Side-chain substitutions in a minibinder against the HTH-type transcriptional regulator R00410

Target, the HTH-type transcriptional regulator R00410 from Rhodobacterales: MPHPVDVHVGTKIRLTRASRGISQQKLSEMLGISFQQLQKYERGINRISASRLWEVSQALGVQISYFFDGADGGEGQEIEEISTRTIELATQINQIPNEAVKNQIVGLIKACT

Starting minibinder, 87 residues: SLSLLIYVEIELKNYPEYKDAIEFVLSQEGIEGFDFDDERKILYVVVDDEEEFEEVIKFGNERGLEYKVEKEEDGEITIMFKMEKEN

In silico complex, binder last:
């Protein structure tokens, strides 16, 4: 029985590819794999490696995280989809060189949540 | 499922001339996969048993479609129909 996340990822690949007007044959050529292997990835019966999924994300012009949106059964917004803006803010916090200042900022965030 | 309905809506918008073929594929429980390549004008249909294979071939023969068949080592069969444009 296929893993539910593999099925979800495959479905997202299929929908993203179809919405861009790209056939399975065309995408398989772009990835250097057989039509049959891509067909099985999209059905979720073959497990796709992280490196191959990265290549799919590049070929389709989406972030790799897109393929996991909603994998827990929700619309993805309730798993608190982490927006690009939220990721950028987290990165800025991690870049703070003064550790004491960083810890005070983190502490304030914890106090407000 | 909802994802299948979304996919079908996308394909029918992209390729309305192939509505009949898409509806046939969706009516068959034994079809393991399908895809349309508009660049090559090929409908790919994947089945894994001979009974469904015969139903798919019957669909194509009734419509005069040329086709090729490829068998895989795992027992799956891919049928590739050459699709004609409607006038």
């Amino acid at each position: 029985m296929p893993h539910p996340v593999d099925v979800h990822v495959g479905t997202k690949i299929r929908l993203t590819r179809a919405s861009r007007g790209i056939s399975q044959q065309k995408l398989s050529e772009m990835l250097g794999i057989s039509f049959q292997q891509l067909q099985k990835y999209e059905r979720g019966i073959n497990r796709i490696s992280a490196s191959r999924l990265w290549e799919v994300s590049q070929a389709l012009g989406v972030q790799i995280s897109y393929f996991f949106d909603g994998a827990d059964g929700g619309e993805g917004q309730e798993i608190e989809e982490i927006s690009t803006r939220t990721i950028e803010l987290a990165t800025q916090i991690n870049q703070i060189p003064n550790e004491a200042v960083k810890n005070q900022i983190v502490g304030l965030i914890k106090a407000c949540t | 499922s909802l994802s299948l309905l979304i996919y079908v809506e996308i394909e029918l918008k992209n390729y309305p001339e192939y509505k009949d073929a898409i509806e046939f594929v969706l009516s068959q429980e034994g079809i393991e996969g399908f895809d349309f390549d508009d660049e090559r004008k090929i409908l790919y249909v994947v089945v894994d048993d001979e009974e469904e294979f015969e139903e798919v071939i019957k669909f194509g023969n009734e419509r005069g479609l040329e086709y090729k068949v490829e068998k895989e080592e795992d027992g799956e069969i891919t049928i590739m129909f050459k699709m004609e444009k409607e006038n």

The site is mostly helical. The binder's first helix lies against target Arg14, Leu15, Ala18 and Ser19. Its sheet faces a more polar surface that includes target Gln24, Phe35, Gln36 and Gln39, and its acidic side chains pair with target Arg17, Lys40 and Arg43. None of these binders has been made or assayed; all structures and binding effects are predictions. Each mutant is compared with the parent sequence, meaning the best design up to that point.

1. E76R puts arginine on the binder's fourth strand, where Glu76 forms a salt bridge with target Arg43. The predicted effect is strongly negative. No reliable bound arrangement emerges, so new contacts cannot be described, but the substitution probably turns an attraction into a repulsion.

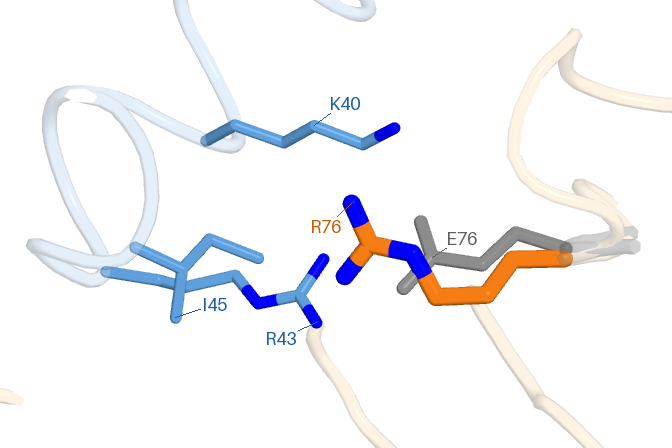
E76R overlaid on the parent pose near target Lys40, Arg43 and Ile45, with the old side chain gray, the new one orange and target residues blue. In every panel, a dashed line is a polar contact in that particular model; the text goes by what most predictions agree on, which may be fewer bonds.

2. D74W replaces a binder loop aspartate that pairs with target Lys40. The mutant comes out far behind in the prediction and cannot be placed on the target with confidence. Tryptophan removes the charge and adds a large ring, and either change could be responsible.

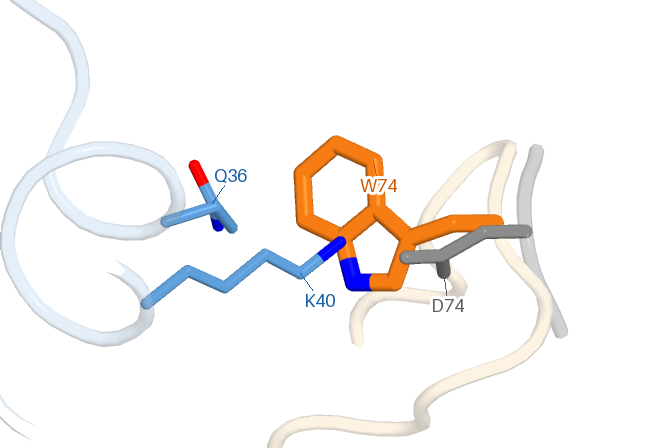
D74W overlaid on the parent pose, with target Gln36 and Lys40.

3. E76W exchanges the binder glutamate paired with target Arg43 for an aromatic residue. The predicted effect is large and negative, and the binding geometry is uncertain. An indole ring can stack against arginine, but here that seems a poor replacement for the salt bridge.

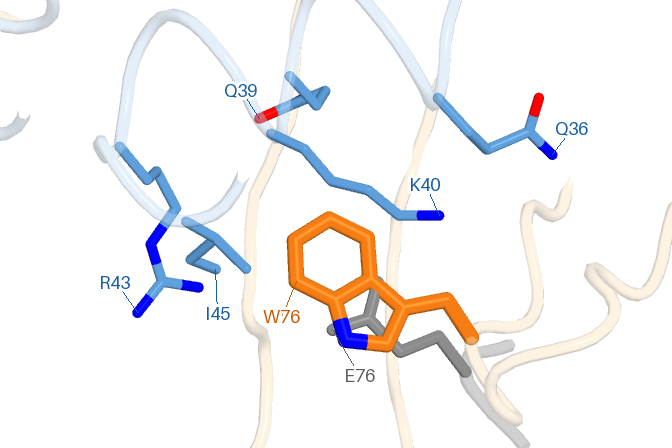
E76W among target Gln36, Gln39, Lys40, Arg43 and Ile45.

4. D74Q offers target Lys40 a neutral amide in place of its carboxylate partner. This mutant falls behind in the prediction, again without a dependable model of the complex. Since both glutamine and tryptophan lose ground, the negative charge is probably part of what binder position 74 contributes.

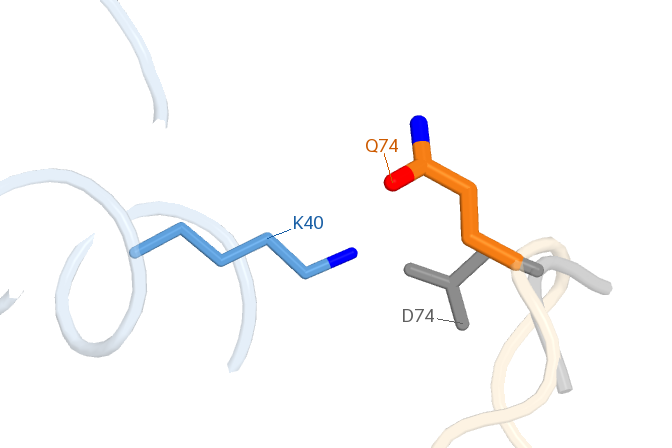
D74Q overlaid on the parent pose, beside target Lys40.

5. E72H alters the binder's third strand, where Glu72 lies against target Gln36 and hydrogen-bonds to it. The prediction is essentially unchanged, and the parent sequence keeps glutamate. Histidine preserves the packing without the hydrogen bond, which suggests that this bond adds little.

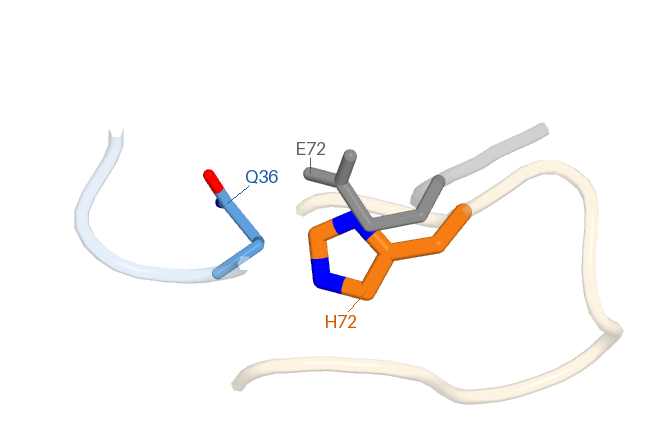
E72H beside target Gln36.

6. E76D keeps the binder's charge opposite target Arg43 but shortens the side chain by one methylene. It comes out far behind in the prediction. With no trustworthy pose to inspect, the reason is tentative: the carboxylate may need the reach of glutamate to meet the arginine well.

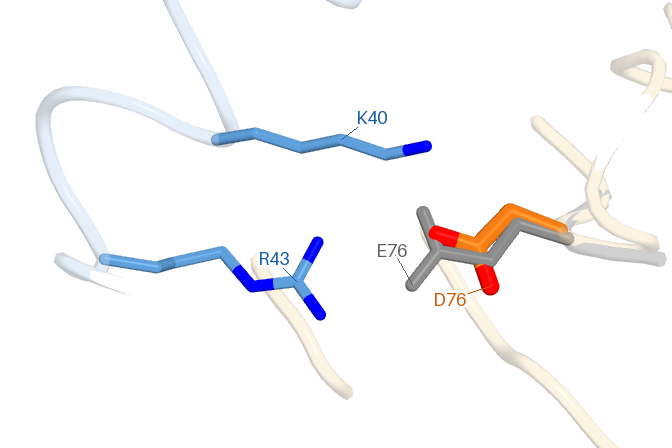
E76D overlaid on the parent pose, with target Lys40 and Arg43.

7. E11K reverses a charge on the binder's first helix, where Glu11 only grazes target Ala18. The predicted effect is neutral, and the substitution is not kept. Lys11 sits near the like charge of target Arg17. Binder Tyr7 loses contact with target Leu15, and binder Asn14 loses its hydrogen bond to the backbone of target Ala18. These costs may be offset on the sheet, where binder Tyr44 gains a hydrogen bond to target Gln25 and binder Thr78 meets target Phe35.

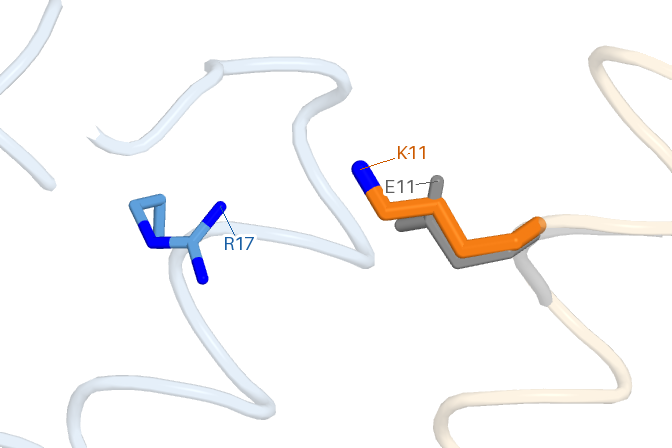
E11K near target Arg17, with the parent binder overlaid on the new pose.

8. E32L changes the binder's first strand, where Glu32 engages target Arg43 through both a salt bridge and a backbone hydrogen bond. The predicted effect is positive, and this mutant becomes the parent sequence. Leu32 gives up both polar contacts and rests against Arg43 instead. Arginine has an aliphatic stem and a flat head that can accept nonpolar packing. With binder Glu76 already supplying a countercharge, such packing may be worth more than a second acid.

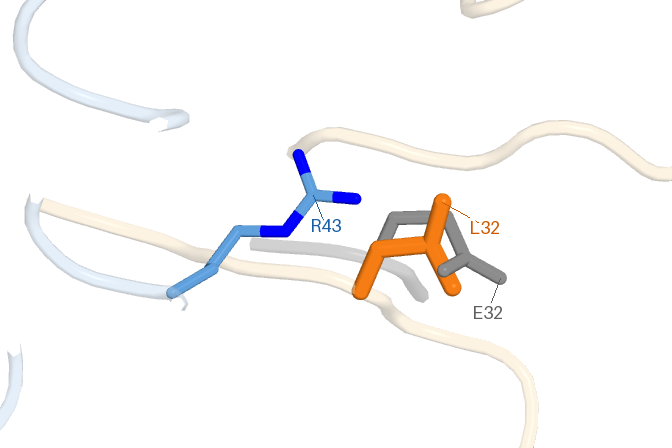
E32L beside target Arg43.

9. E76D, now in the Leu32 background, again shortens the acid paired with target Arg43. The mutant comes out behind in the prediction. This time the model shows Asp76 keeping the salt bridge, while binder Arg40 loses its packing against target Gln25. The shorter side chain may hold its partner only at some cost to the wider fit, and charge alone appears insufficient in either background.

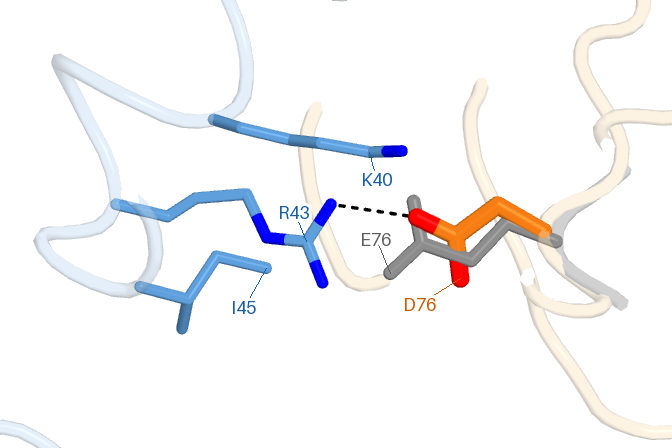
E76D with target Lys40, Arg43 and Ile45.

10. L4Y places tyrosine early in the binder's first helix, where Leu4 has no persistent contact with the target. It comes out ahead in the prediction and joins Leu32 in the parent sequence. Tyr4 only brushes target Arg14, while binder Tyr7, Asp37 and Arg40 lose their packing against target Leu15, Ser23 and Gln25, respectively. These contacts do not explain the gain.

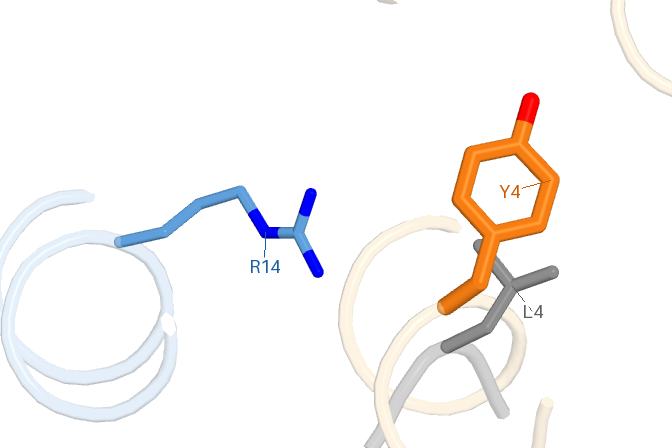
L4Y near target Arg14.

11. G33L adds a branched hydrocarbon to the binder's first strand, where Gly33 makes only slight contact with target Gln39. The predicted effect is strongly negative. Leu33 lies against target Gln39 and Arg43, and some contacts of the starting design return, including a backbone hydrogen bond from binder Phe34 to target Arg14. However, binder Tyr44, Val46 and Thr78 lose their packing against target Gln25, Gln39 and Phe35, respectively. Leucine may shift the sheet while covering polar groups that it cannot satisfy.

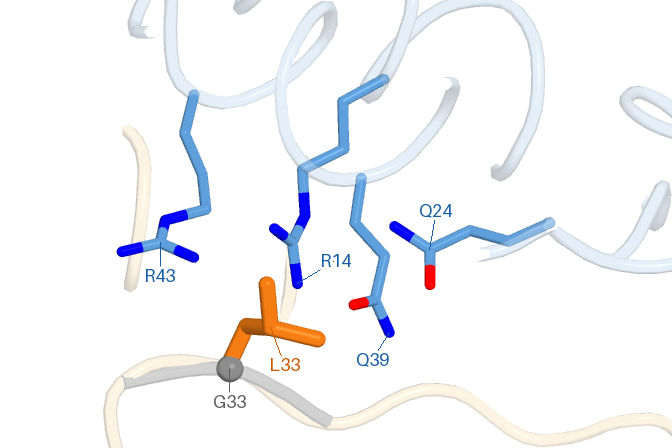
G33L among target Arg14, Gln24, Gln39 and Arg43, with the parent binder overlaid on the new pose.

12. G33Y replaces the same glycine near target Gln39 with a large ring bearing a hydroxyl. The prediction puts it far behind the parent sequence. Tyr33 packs against target Arg14, Gln24, Gln39 and Arg43 and hydrogen-bonds to target Arg17, Gln24 and Glu42. Yet binder Tyr44 parts from target Gln25, and binder Val46 from target Gln39. The ring probably acts as a wedge, making its own contacts at the expense of the surrounding sheet.

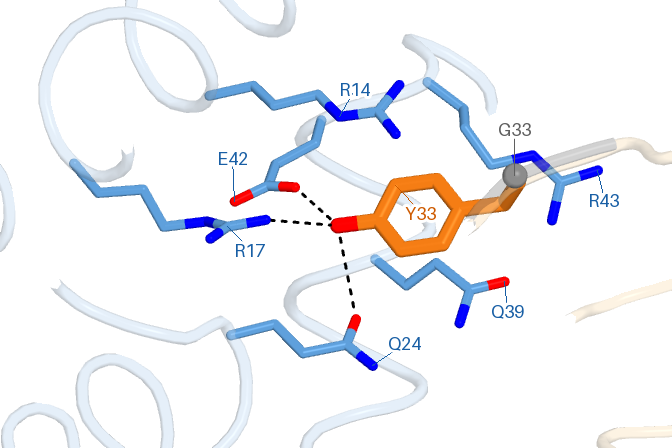
G33Y among target Arg14, Arg17, Gln24, Gln39, Glu42 and Arg43, with the parent binder overlaid on the new pose.

13. S3L enlarges a serine on the binder's first helix that lightly touches target Thr11, Arg14 and Leu15. A large negative effect is predicted. Leu3 packs against Thr11 and Leu15, and binder Asp37 and Arg40 regain contact with target Ser23 and Gln25. The contacts give no clear reason for the loss, and added packing is evidently no guarantee of a better prediction.

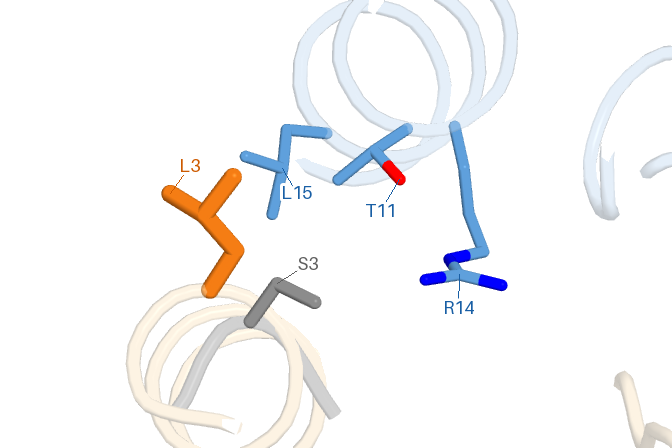
S3L with target Thr11, Arg14 and Leu15.

14. E11M puts a flexible, uncharged side chain where binder Glu11 skims target Ala18. The mutant comes out level in the prediction and is not carried forward. Methionine touches Ala18 just as lightly. Together with the lysine mutant, this suggests a peripheral position with little preference for charge.

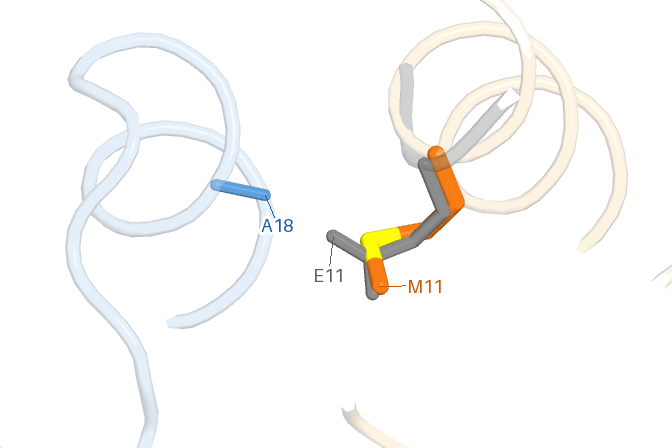
E11M near target Ala18.

15. G33N introduces a short amide at the binder glycine that borders target Gln39. The predicted effect is positive, and Asn33 enters the parent sequence. It packs against Gln39 and hydrogen-bonds to target Arg14 and Gln24. New hydrogen bonds also link binder Tyr7, Glu76 and Thr78 to target Arg17, Gln39 and Gln36, respectively, while one between binder Glu70 and target Gln36 disappears. Binder Val46 and Thr78 lose the same packing as in G33L, so those losses alone cannot account for the leucine result. Asparagine probably suits this pocket because it is more polar than leucine and much smaller than tyrosine.

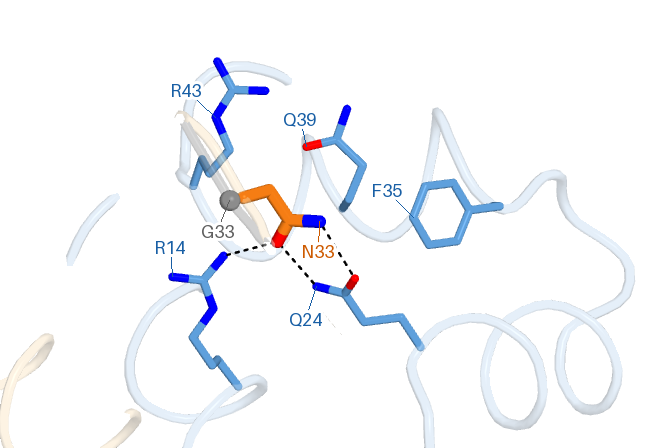
G33N among target Arg14, Gln24, Phe35, Gln39 and Arg43, with the parent binder overlaid on the new pose.

16. K13E reverses the charge of binder Lys13, a first-helix residue with no lasting target contact. The prediction hardly moves, and lysine stays. Glu13 likewise finds no steady partner, as expected of a position outside the interface.

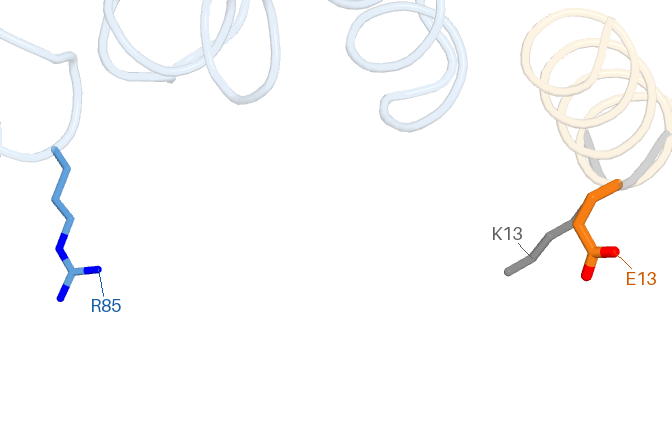
K13E shown with target Arg85.

17. E72D shortens binder Glu72, which in the current parent sequence simply rests against target Gln36. The predicted effect is neutral, so the parent sequence stands. Asp72 trades that contact for a salt bridge with target Lys40, and binder Val46 again meets target Gln39. The new bridge may add little because binder Asp74 already pairs with that lysine.

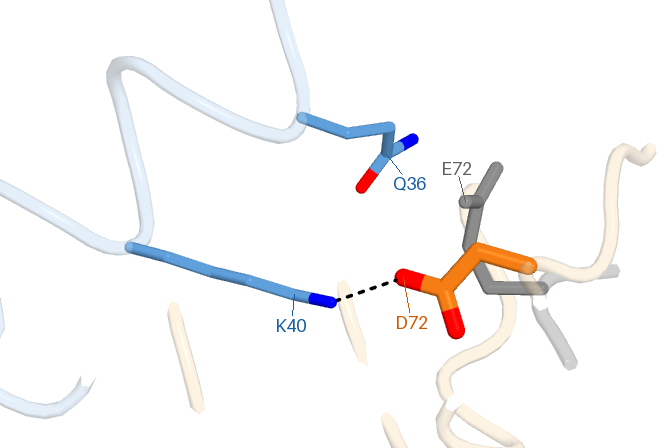
E72D with target Gln36 and Lys40.

The best design of the series, L4Y+E32L+G33N, comes out far ahead of the start in the prediction and has a confidently modelled interface.

Final sequence: SLSYLIYVEIELKNYPEYKDAIEFVLSQEGILNFDFDDERKILYVVVDDEEEFEEVIKFGNERGLEYKVEKEEDGEITIMFKMEKEN

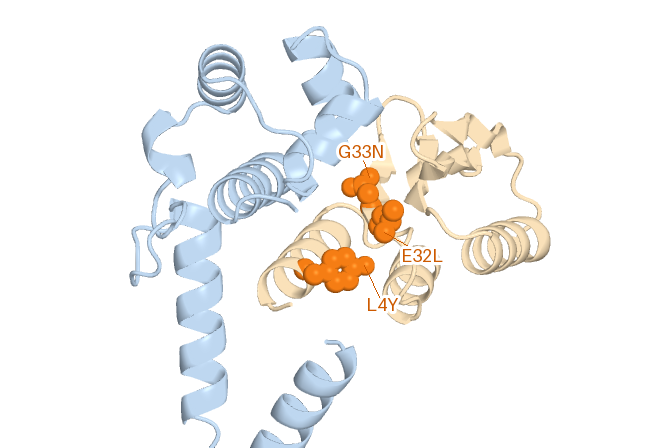
The final complex, with the target pale blue, the binder pale orange and the side chains of L4Y+E32L+G33N as orange spheres.

Against this target, the predictions favor a binder that sets well-placed acids opposite the basic side chains. Binder position 76 calls for glutamate facing target Arg43, and position 74 for aspartate facing target Lys40. Nonpolar leucine is preferred over a second acid at binder position 32, beside target Arg43. Position 33 does best with a compact amide that can bond to target Arg14 and Gln24. Tyrosine is favored over leucine at binder position 4, for reasons that remain unclear.

The rest of the modelled interface relies on residues that are not varied here. Binder Ile6, Tyr7 and Ile10 cover the target helix around Leu15 and Ala18, with binder Asn14 bonding to its backbone. Binder Asp35 and Arg40 pair with target Arg17 and Glu29, binder Tyr44 lies against target Phe35, and binder Thr78 bonds to target Gln36.

Binder positions 11, 13 and 72 tolerate the substitutions tried, without predicted benefit. The predictions disfavor removing the charge at 74, shortening, neutralizing or reversing the acid at 76, placing leucine at 3, and filling the polar pocket at 33 with leucine or tyrosine, however many contacts those side chains make.